Side-chain swaps in a nanobody against a fructose-like EIIA protein

The target was the PTS system fructose-like EIIA component of Escherichia coli: MAALTASCIDLNIQGNGAYSVLKQLATIALQNGFITDSHQFLQTLLLREKMHSTGFGSGVAVPHGKSACVKQPFVLFARKAQAIDWKASDGEDVNCWICLGVPQSGEEDQVKIIGTLCRKIIHKEFIHQLQQGDTDQVLALLNQTLSS

The starting binder was a nanobody (VHH): QLQLVESGGGLVQPGGSLRLSCEASGFTFNIVWMYWYRQAPGKQRELVAFIKNNGSTGYADSVKGRFTISRDNAKNTVYLQMNSLRPEDTAIYYCVTGFEILDIKFEYWGKGTPVTVSS

In silico complex, binder last:
């Protein structure tokens, strides 16, 4: 997996609901060339949220999906000044999103590429650093985690 | 650092009771499901009970009516109250948590606390 660049990060996304946030995440994935169809990926993200909220707690959600329109495993990070309801289990609104995508052929080795990040998401210290960092700090943290 | 520390195990006579505790640290406790597993000598690990983050619970048939799982989110602790203990309950009891992303399960296991039920 290639290192993340600043184009994978948006610390000031807009919108006041889940649909608008997920649509922006799909747009960012398309603009980076990670997916071939932003509408199809948005539908994948929406269906995943309907099964069970990806609100992981402490103000963070992890929208994710496996789709034929995904060209390669990818990670996006977004933040918003005003938190919005994500139906998180701890009852807290969400202002941070870690968006994950993998190809439909999602073999174990492709999931392994982002697996180090997935193992970190449960840890409060890791999430706090993502919530407080500027673009360069967030980018460095994510790339260090993914290269581990 | 994620840690799960079990305590409260020991030797008890059939018909007796024990209360196991599991203290969790280093993660957001109130968003995860918590599980108790056990492994008897020579047997595979088996799920004993689980408690969802919303408080709903489930039990293995072999312990229904005798065991009660509970959680205290303020103390980051999950409990297993074991009543009417039987020799077949003898096992190492493990506190477990985890989550699933992209159909991959990420599990974290405690070291276990031994429970022996014998006269």
């Amino acid at each position: 997996m290639a290192a993340l660049t600043a184009s994978c990060i948006d610390l000031n996304i807009q919108g006041n609901g889940a649909y608008s946030v997920l649509k922006q995440l799909a747009t960012i994935a398309l603009q980076n060339g990670f997916i071939t169809d932003s509408h199809q990926f948005l539908q994948t993200l929406l269906l995943r949220e309907k099964m069970h909220s990806t609100g992981f707690g402490s103000g963070v959600a992890v929208p994710h999906g496996k789709s034929a329109c995904v060209k390669q495993p990818f990670v996006l990070f977004a933040r918003k000044a005003q938190a919005i309801d994500w139906k998180a289990s701890d009852g807290e609104d969400v202002n941070c999103w870690i968006c994950l995508g993998v190809p439909q052929s999602g073999e174990e080795d492709q999931v392994k590429i982002i697996g180090t990040l997935c193992r970190k998401i449960i840890h409060k210290e890791f999430i706090h650093q993502l919530q407080q960092g500027d673009t360069d700090q967030v980018l460095a943290l994510l790339n260090q985690t993914l290269s581990s | 650092q994620l840690q799960l520390v079990e305590s409260g195990g020991g030797l008890v006579q059939p018909g007796g009771s024990l209360r196991l505790s599991c203290e969790a640290s280093g993660f957001t406790f109130n968003i995860v499901w918590m599980y108790w597993y056990r492994q008897a000598p020579g047997k595979q690990r088996e799920l004993v009970a689980f408690i969802k983050n919303n408080g709903s619970t489930g039990y293995a048939d072999s312990v229904k009516g005798r065991f009660t799982i509970s959680r205290d989110n303020a103390k980051n602790t999950v409990y297993l109250q074991m009543n009417s203990l039987r020799p077949e309950d003898t096992a190492i009891y493990y506190c477990v948590t985890g989550f699933e992303i992209l159909d991959i399960k990420f599990e974290y296991w405690g070291k276990g606390t031994p429970v022996t039920v014998s006269s």

Residues are numbered sequentially along each chain, rather than by an antibody scheme. The site included a helical stretch of the target bearing Val111, Cys118, Arg119 and Ile122, strands bearing His64 and Val102, and loops around Phe56 and Ser89. The nanobody's CDR3 loop lay against the helix and strands, CDR1 reached Ile122 and the loops, and CDR2 touched Ser89. All structures and outcomes here were computed, and none was confirmed by experiment. Each round was compared with the baseline, the best design up to that point.

Round 1. Introduced into the starting design, Thr28Trp produced a loss in predicted binding. This CDR1 threonine had hydrogen-bonded to target Ser58 and rested against Lys124. With tryptophan, the complex could not be modelled reliably, perhaps because the large ring did not fit. Threonine stayed.

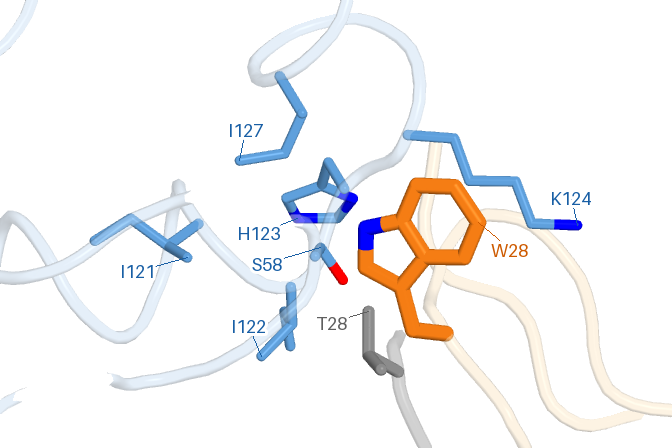
Thr28Trp is shown with the old side chain gray, the new one orange, and target residues including Ser58, Ile122 and Lys124 blue. In every panel, a dashed line is a polar contact in that particular model; the text follows the consensus of the predictions, so the two can differ.

Round 2. With Leu102Gln applied, predicted binding was greatly reduced. The CDR3 leucine had lain against His64, Gly65 and Val102 on the target's strands, and the variant had no dependable placement. A polar amide probably suited that surface poorly, so leucine remained.

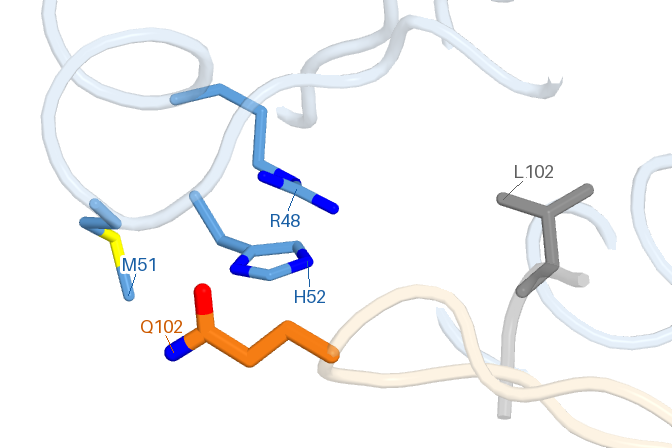
Leu102Gln is shown with target Arg48, Met51 and His52, with the old binder laid onto the new pose.

Round 3. Phe99Tyr gave what was predicted to be a better binder. The CDR3 ring still met target Phe56 and Ile122, while packing against Cys118 gave way to hydrogen bonds with the backbone of Cys118 and Arg119. The added hydroxyl likely anchored a ring that already fitted. The swap entered the baseline.

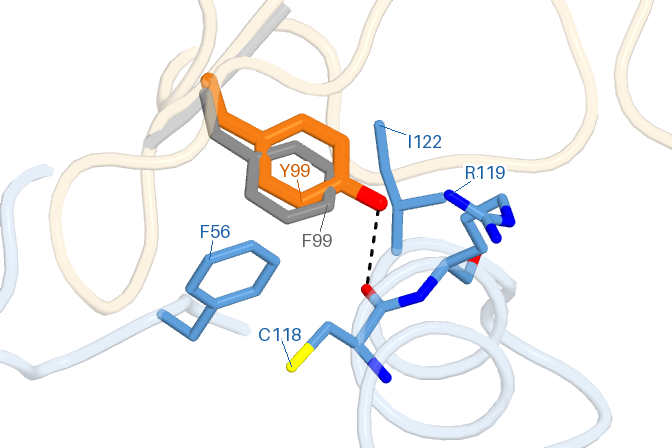
Phe99Tyr is shown with target Phe56, Cys118, Arg119 and Ile122.

Round 4. Introduced into the baseline, Thr28Ile produced a slight gain in predicted binding and was kept. Isoleucine gave up the hydrogen bond to target Ser58, but nestled against Gly57, Ile122 and Lys124 and made a backbone-to-backbone hydrogen bond with Ile122. A modest nonpolar side chain seemed to suit this spot. Losses elsewhere, including the bond from binder Asn53 to target Ser89, may have limited the gain.

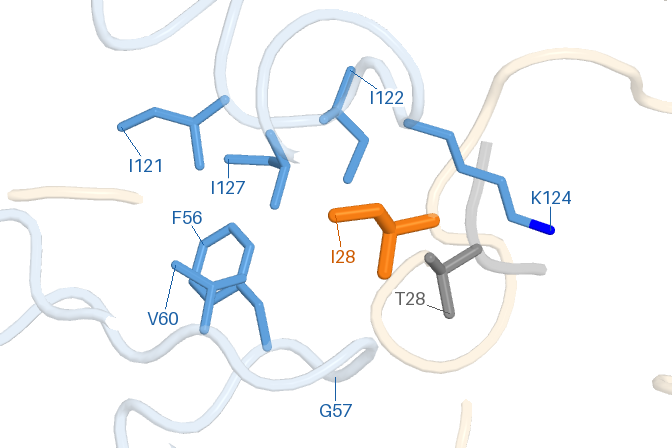
Thr28Ile is shown with target residues including Gly57, Ile122 and Lys124.

Round 5. With Ile101His applied, predicted binding fell sharply. This CDR3 isoleucine had touched target Phe56 and Cys118, and no trustworthy arrangement emerged without it. The flat, polar imidazole was probably a poor match for those hydrophobic neighbours, and the swap was dropped.

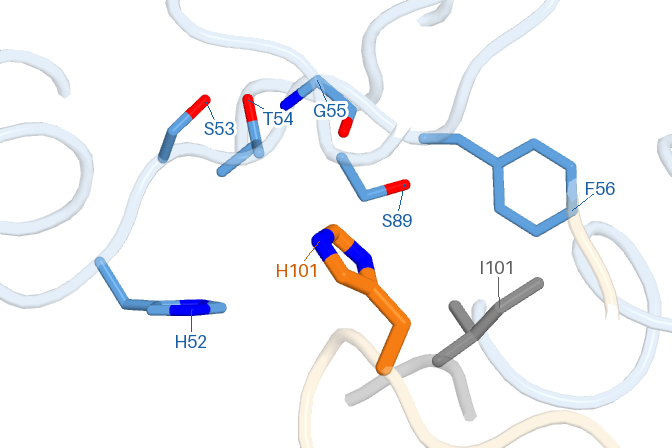
Ile101His is shown with target residues including His52, Phe56 and Ser89, with the old binder laid onto the new pose.

Round 6. Asn30Ser yielded a better predicted binder and was carried forward. The CDR1 asparagine had leaned on target Asp90; serine kept that contact, reached Ser89 and hydrogen-bonded to the backbone of Phe56. The shorter side chain may have let the loops settle closer. Binder Asn53 also regained its bond to target Ser89, and binder Leu102 gained a backbone hydrogen bond with target His64.

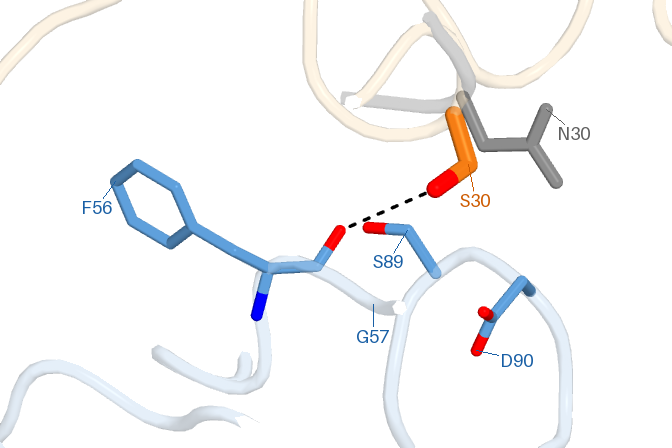
Asn30Ser is shown with target Phe56, Gly57, Ser89 and Asp90.

Round 7. Introduced into the baseline, Phe106Lys produced a large loss in predicted binding. The CDR3 ring had covered target Cys118 and Arg119, whereas the lysine variant could not be placed with confidence. Removing a broad surface and bringing a positive charge near arginine could both have hurt. The baseline stood.

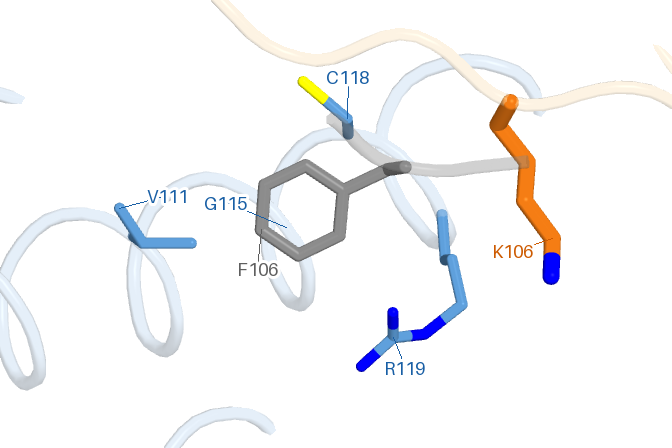
Phe106Lys is shown with target Val111, Gly115, Cys118 and Arg119.

Round 8. With Tyr99Leu applied, predicted binding was much weaker, and the binding geometry became uncertain. Leucine had neither the ring that met target Phe56 and Ile122 nor a hydroxyl for the backbone of Cys118 and Arg119. Hydrophobicity alone was apparently insufficient, and tyrosine stayed.

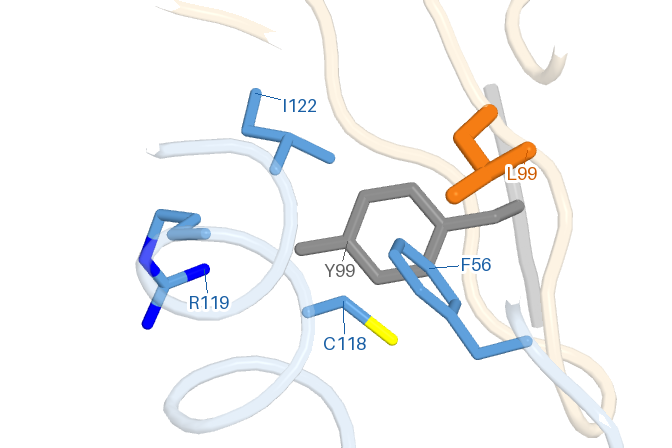
Tyr99Leu is shown with target Phe56, Cys118, Arg119 and Ile122.

Round 9. Leu102Asn made a far worse binder in the prediction and was discarded. By then the leucine touched target His64, Gly65, Leu100, Val102 and Val111. Asparagine, like glutamine, left no reliable complex. The failure of amides of both lengths suggested that this largely greasy patch needed a nonpolar partner.

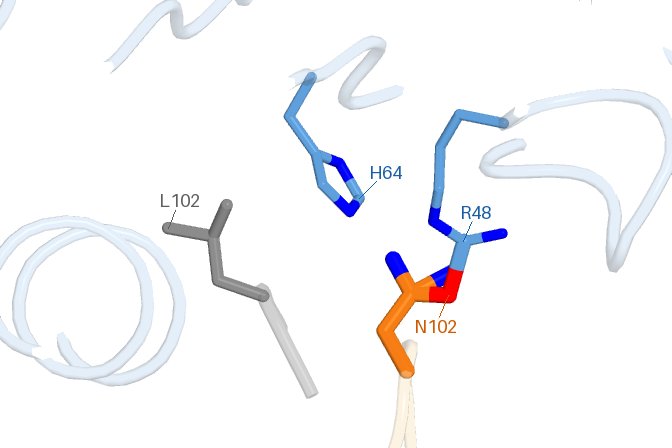
Leu102Asn is shown with target Arg48 and His64, with the old binder laid onto the new pose.

Round 10. Introduced into the baseline, Phe27Val lowered predicted binding. Either CDR1 side chain touched target Ile122, but with valine, binder Ile28, Asn53 and Tyr99 lost contact with target Lys124, Ser89 and Phe56, respectively. The larger ring may have helped position the binding loops, and it was retained.

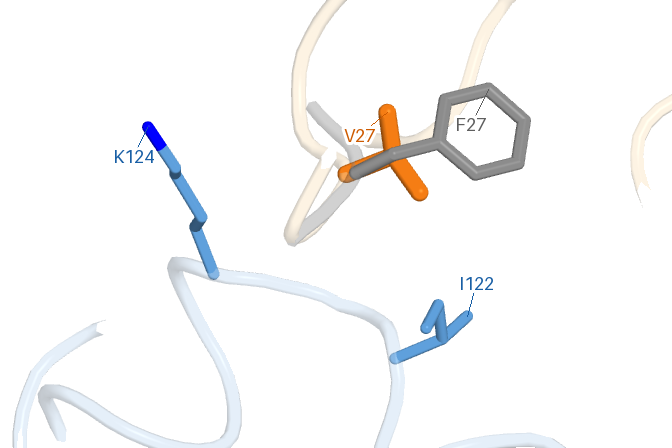
Phe27Val is shown with target Ile122 and Lys124.

Round 11. With Phe106Tyr applied, predicted binding was slightly enhanced, and the swap joined the baseline. Tyrosine lay against target Cys118 and Arg119 just as phenylalanine had. The aromatic surface was preserved, but the contacts did not explain the small gain.

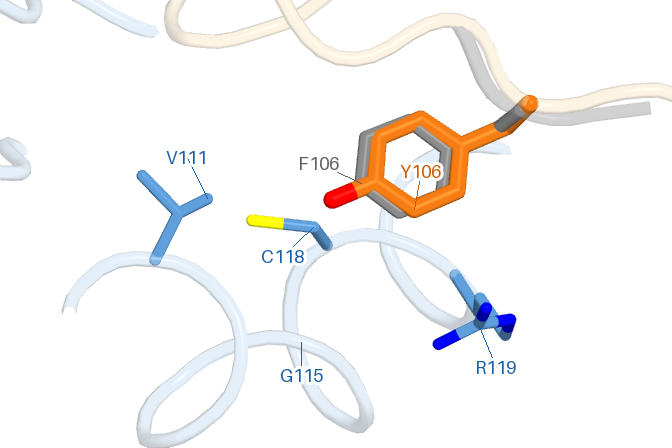
Phe106Tyr is shown with target Val111, Gly115, Cys118 and Arg119.

Round 12. Tyr99Phe, a return to the starting residue, gave a worse predicted binder. The ring touched target Phe56, Cys118, Arg119 and Ile122, but the hydrogen bonds to the helix backbone vanished. Some contacts elsewhere also went, and binder Asp103 came near the like-charged target Glu107. The reversal supported a role for the hydroxyl, and tyrosine remained.

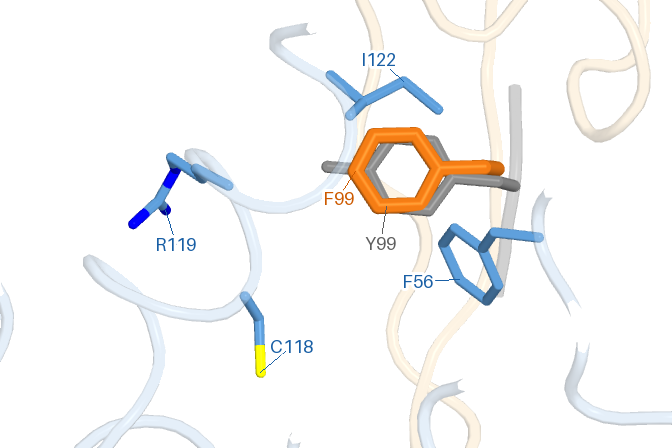
Tyr99Phe is shown with target Phe56, Cys118, Arg119 and Ile122.

Round 13. Introduced into the baseline, Asp103Tyr produced a loss in predicted binding. The CDR3 aspartate had formed a salt bridge with target Lys66, which tyrosine only grazed. New CDR1 contacts apparently did not make up for the lost charge pair, so aspartate stayed.

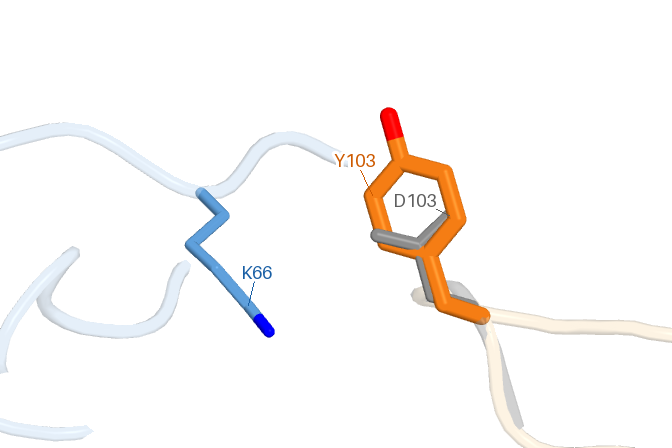
Asp103Tyr is shown with target Lys66.

Round 14. With Ile28His applied, predicted binding dropped steeply, and the swap was rejected. Histidine hydrogen-bonded to target Ser58 and Asp90, but surrendered isoleucine's packing against Phe56 and Ile122 and the backbone bond to Ile122. Binder Ser30 also lost its bond to target Phe56. New polar bonds, which compete with water, were probably poor compensation for that hydrophobic fit.

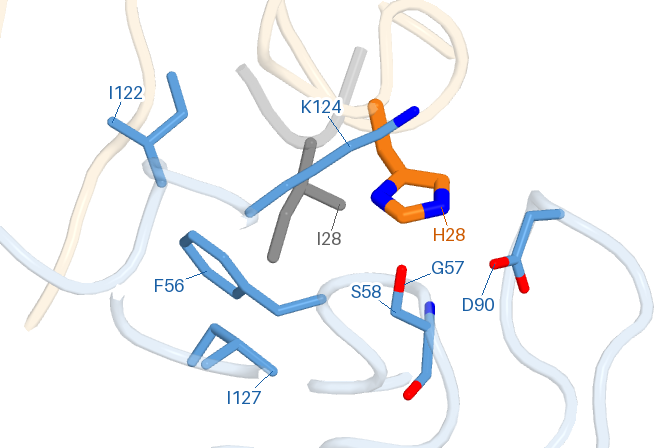
Ile28His is shown with target residues including Phe56, Ser58, Asp90 and Ile122.

Round 15. Ile28Thr, another reversion, was predicted to be a worse binder. Threonine recovered its hydrogen bond to target Ser58 but let go of Phe56, Ile122 and Lys124, while binder Ser30 lost its hold on the target's loops. This again pointed to nonpolar packing at position 28, and isoleucine stayed.

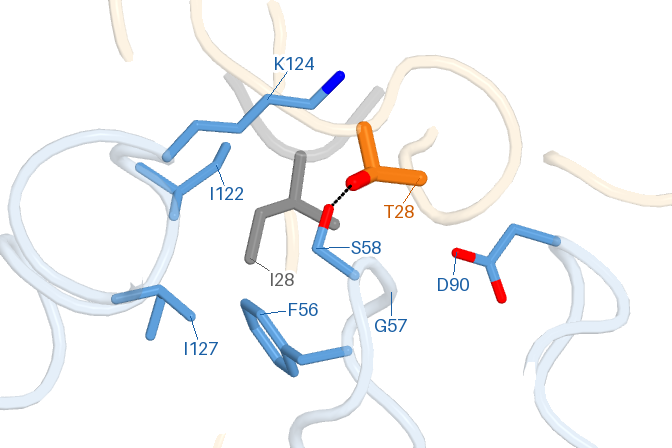
Ile28Thr is shown with target residues including Phe56, Ser58, Ile122 and Lys124.

Round 16. Introduced into the baseline, Ile104Glu produced essentially no net change in predicted binding. This CDR3 position kept its contact with target Val111 and lost that with Glu108. Its tolerance of a charge suggested a partly exposed location. The baseline kept isoleucine.

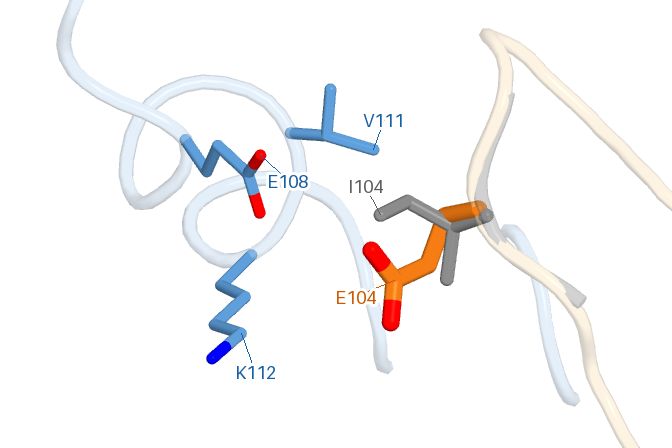
Ile104Glu is shown with target Glu108, Val111 and Lys112.

Round 17. With Val32Leu applied, predicted binding improved slightly, and the swap was kept. Both CDR1 side chains rested on target Ile122, and binder Ile28 now also reached target Ile127. The longer leucine may have subtly adjusted how the loop sat.

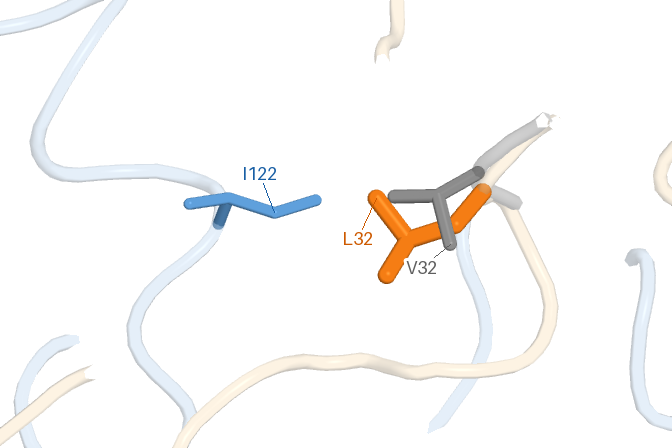
Val32Leu is shown with target Ile122.

The best design carried Thr28Ile + Asn30Ser + Val32Leu + Phe99Tyr + Phe106Tyr and was predicted to bind far better than the start, with a confidently modelled interface.

Its sequence was: QLQLVESGGGLVQPGGSLRLSCEASGFIFSILWMYWYRQAPGKQRELVAFIKNNGSTGYADSVKGRFTISRDNAKNTVYLQMNSLRPEDTAIYYCVTGYEILDIKYEYWGKGTPVTVSS

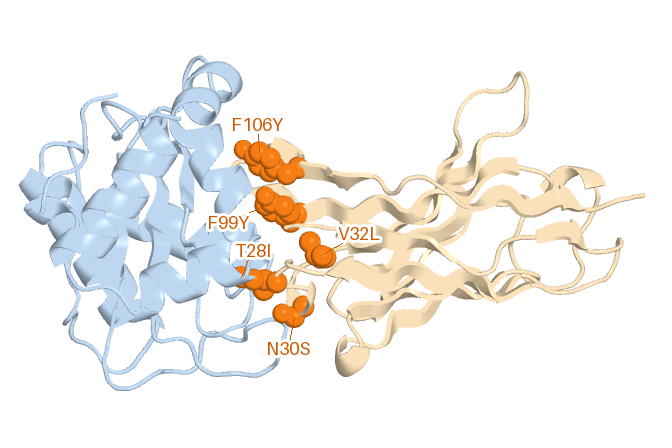
The whole final complex is shown with the target pale blue, the binder pale orange and the side chains that differ from the start as orange spheres.

In CDR3, the predictions favored hydrophobic packing supported by well-placed polar groups. Binder Tyr99 offered a ring to target Phe56 and Ile122 and a hydroxyl to the helix backbone. Aliphatic Ile101 and Leu102 covered target Cys118 and the strands, acidic Asp103 paired with target Lys66, and an aromatic residue at 106, with tyrosine slightly ahead, lay against target Cys118 and Arg119. Binder position 104 tolerated glutamate.

In CDR1, they favored Phe27, Ile28 and, marginally, Leu32 around target Ile122, with a small serine at 30 bonding to the backbone of target Phe56. They argued most strongly against histidine at binder positions 28 or 101, amides at 102, leucine at 99 and lysine at 106. They also disfavored valine at 27, tryptophan or threonine at 28, and giving up the hydroxyl at 99 or the salt bridge at 103.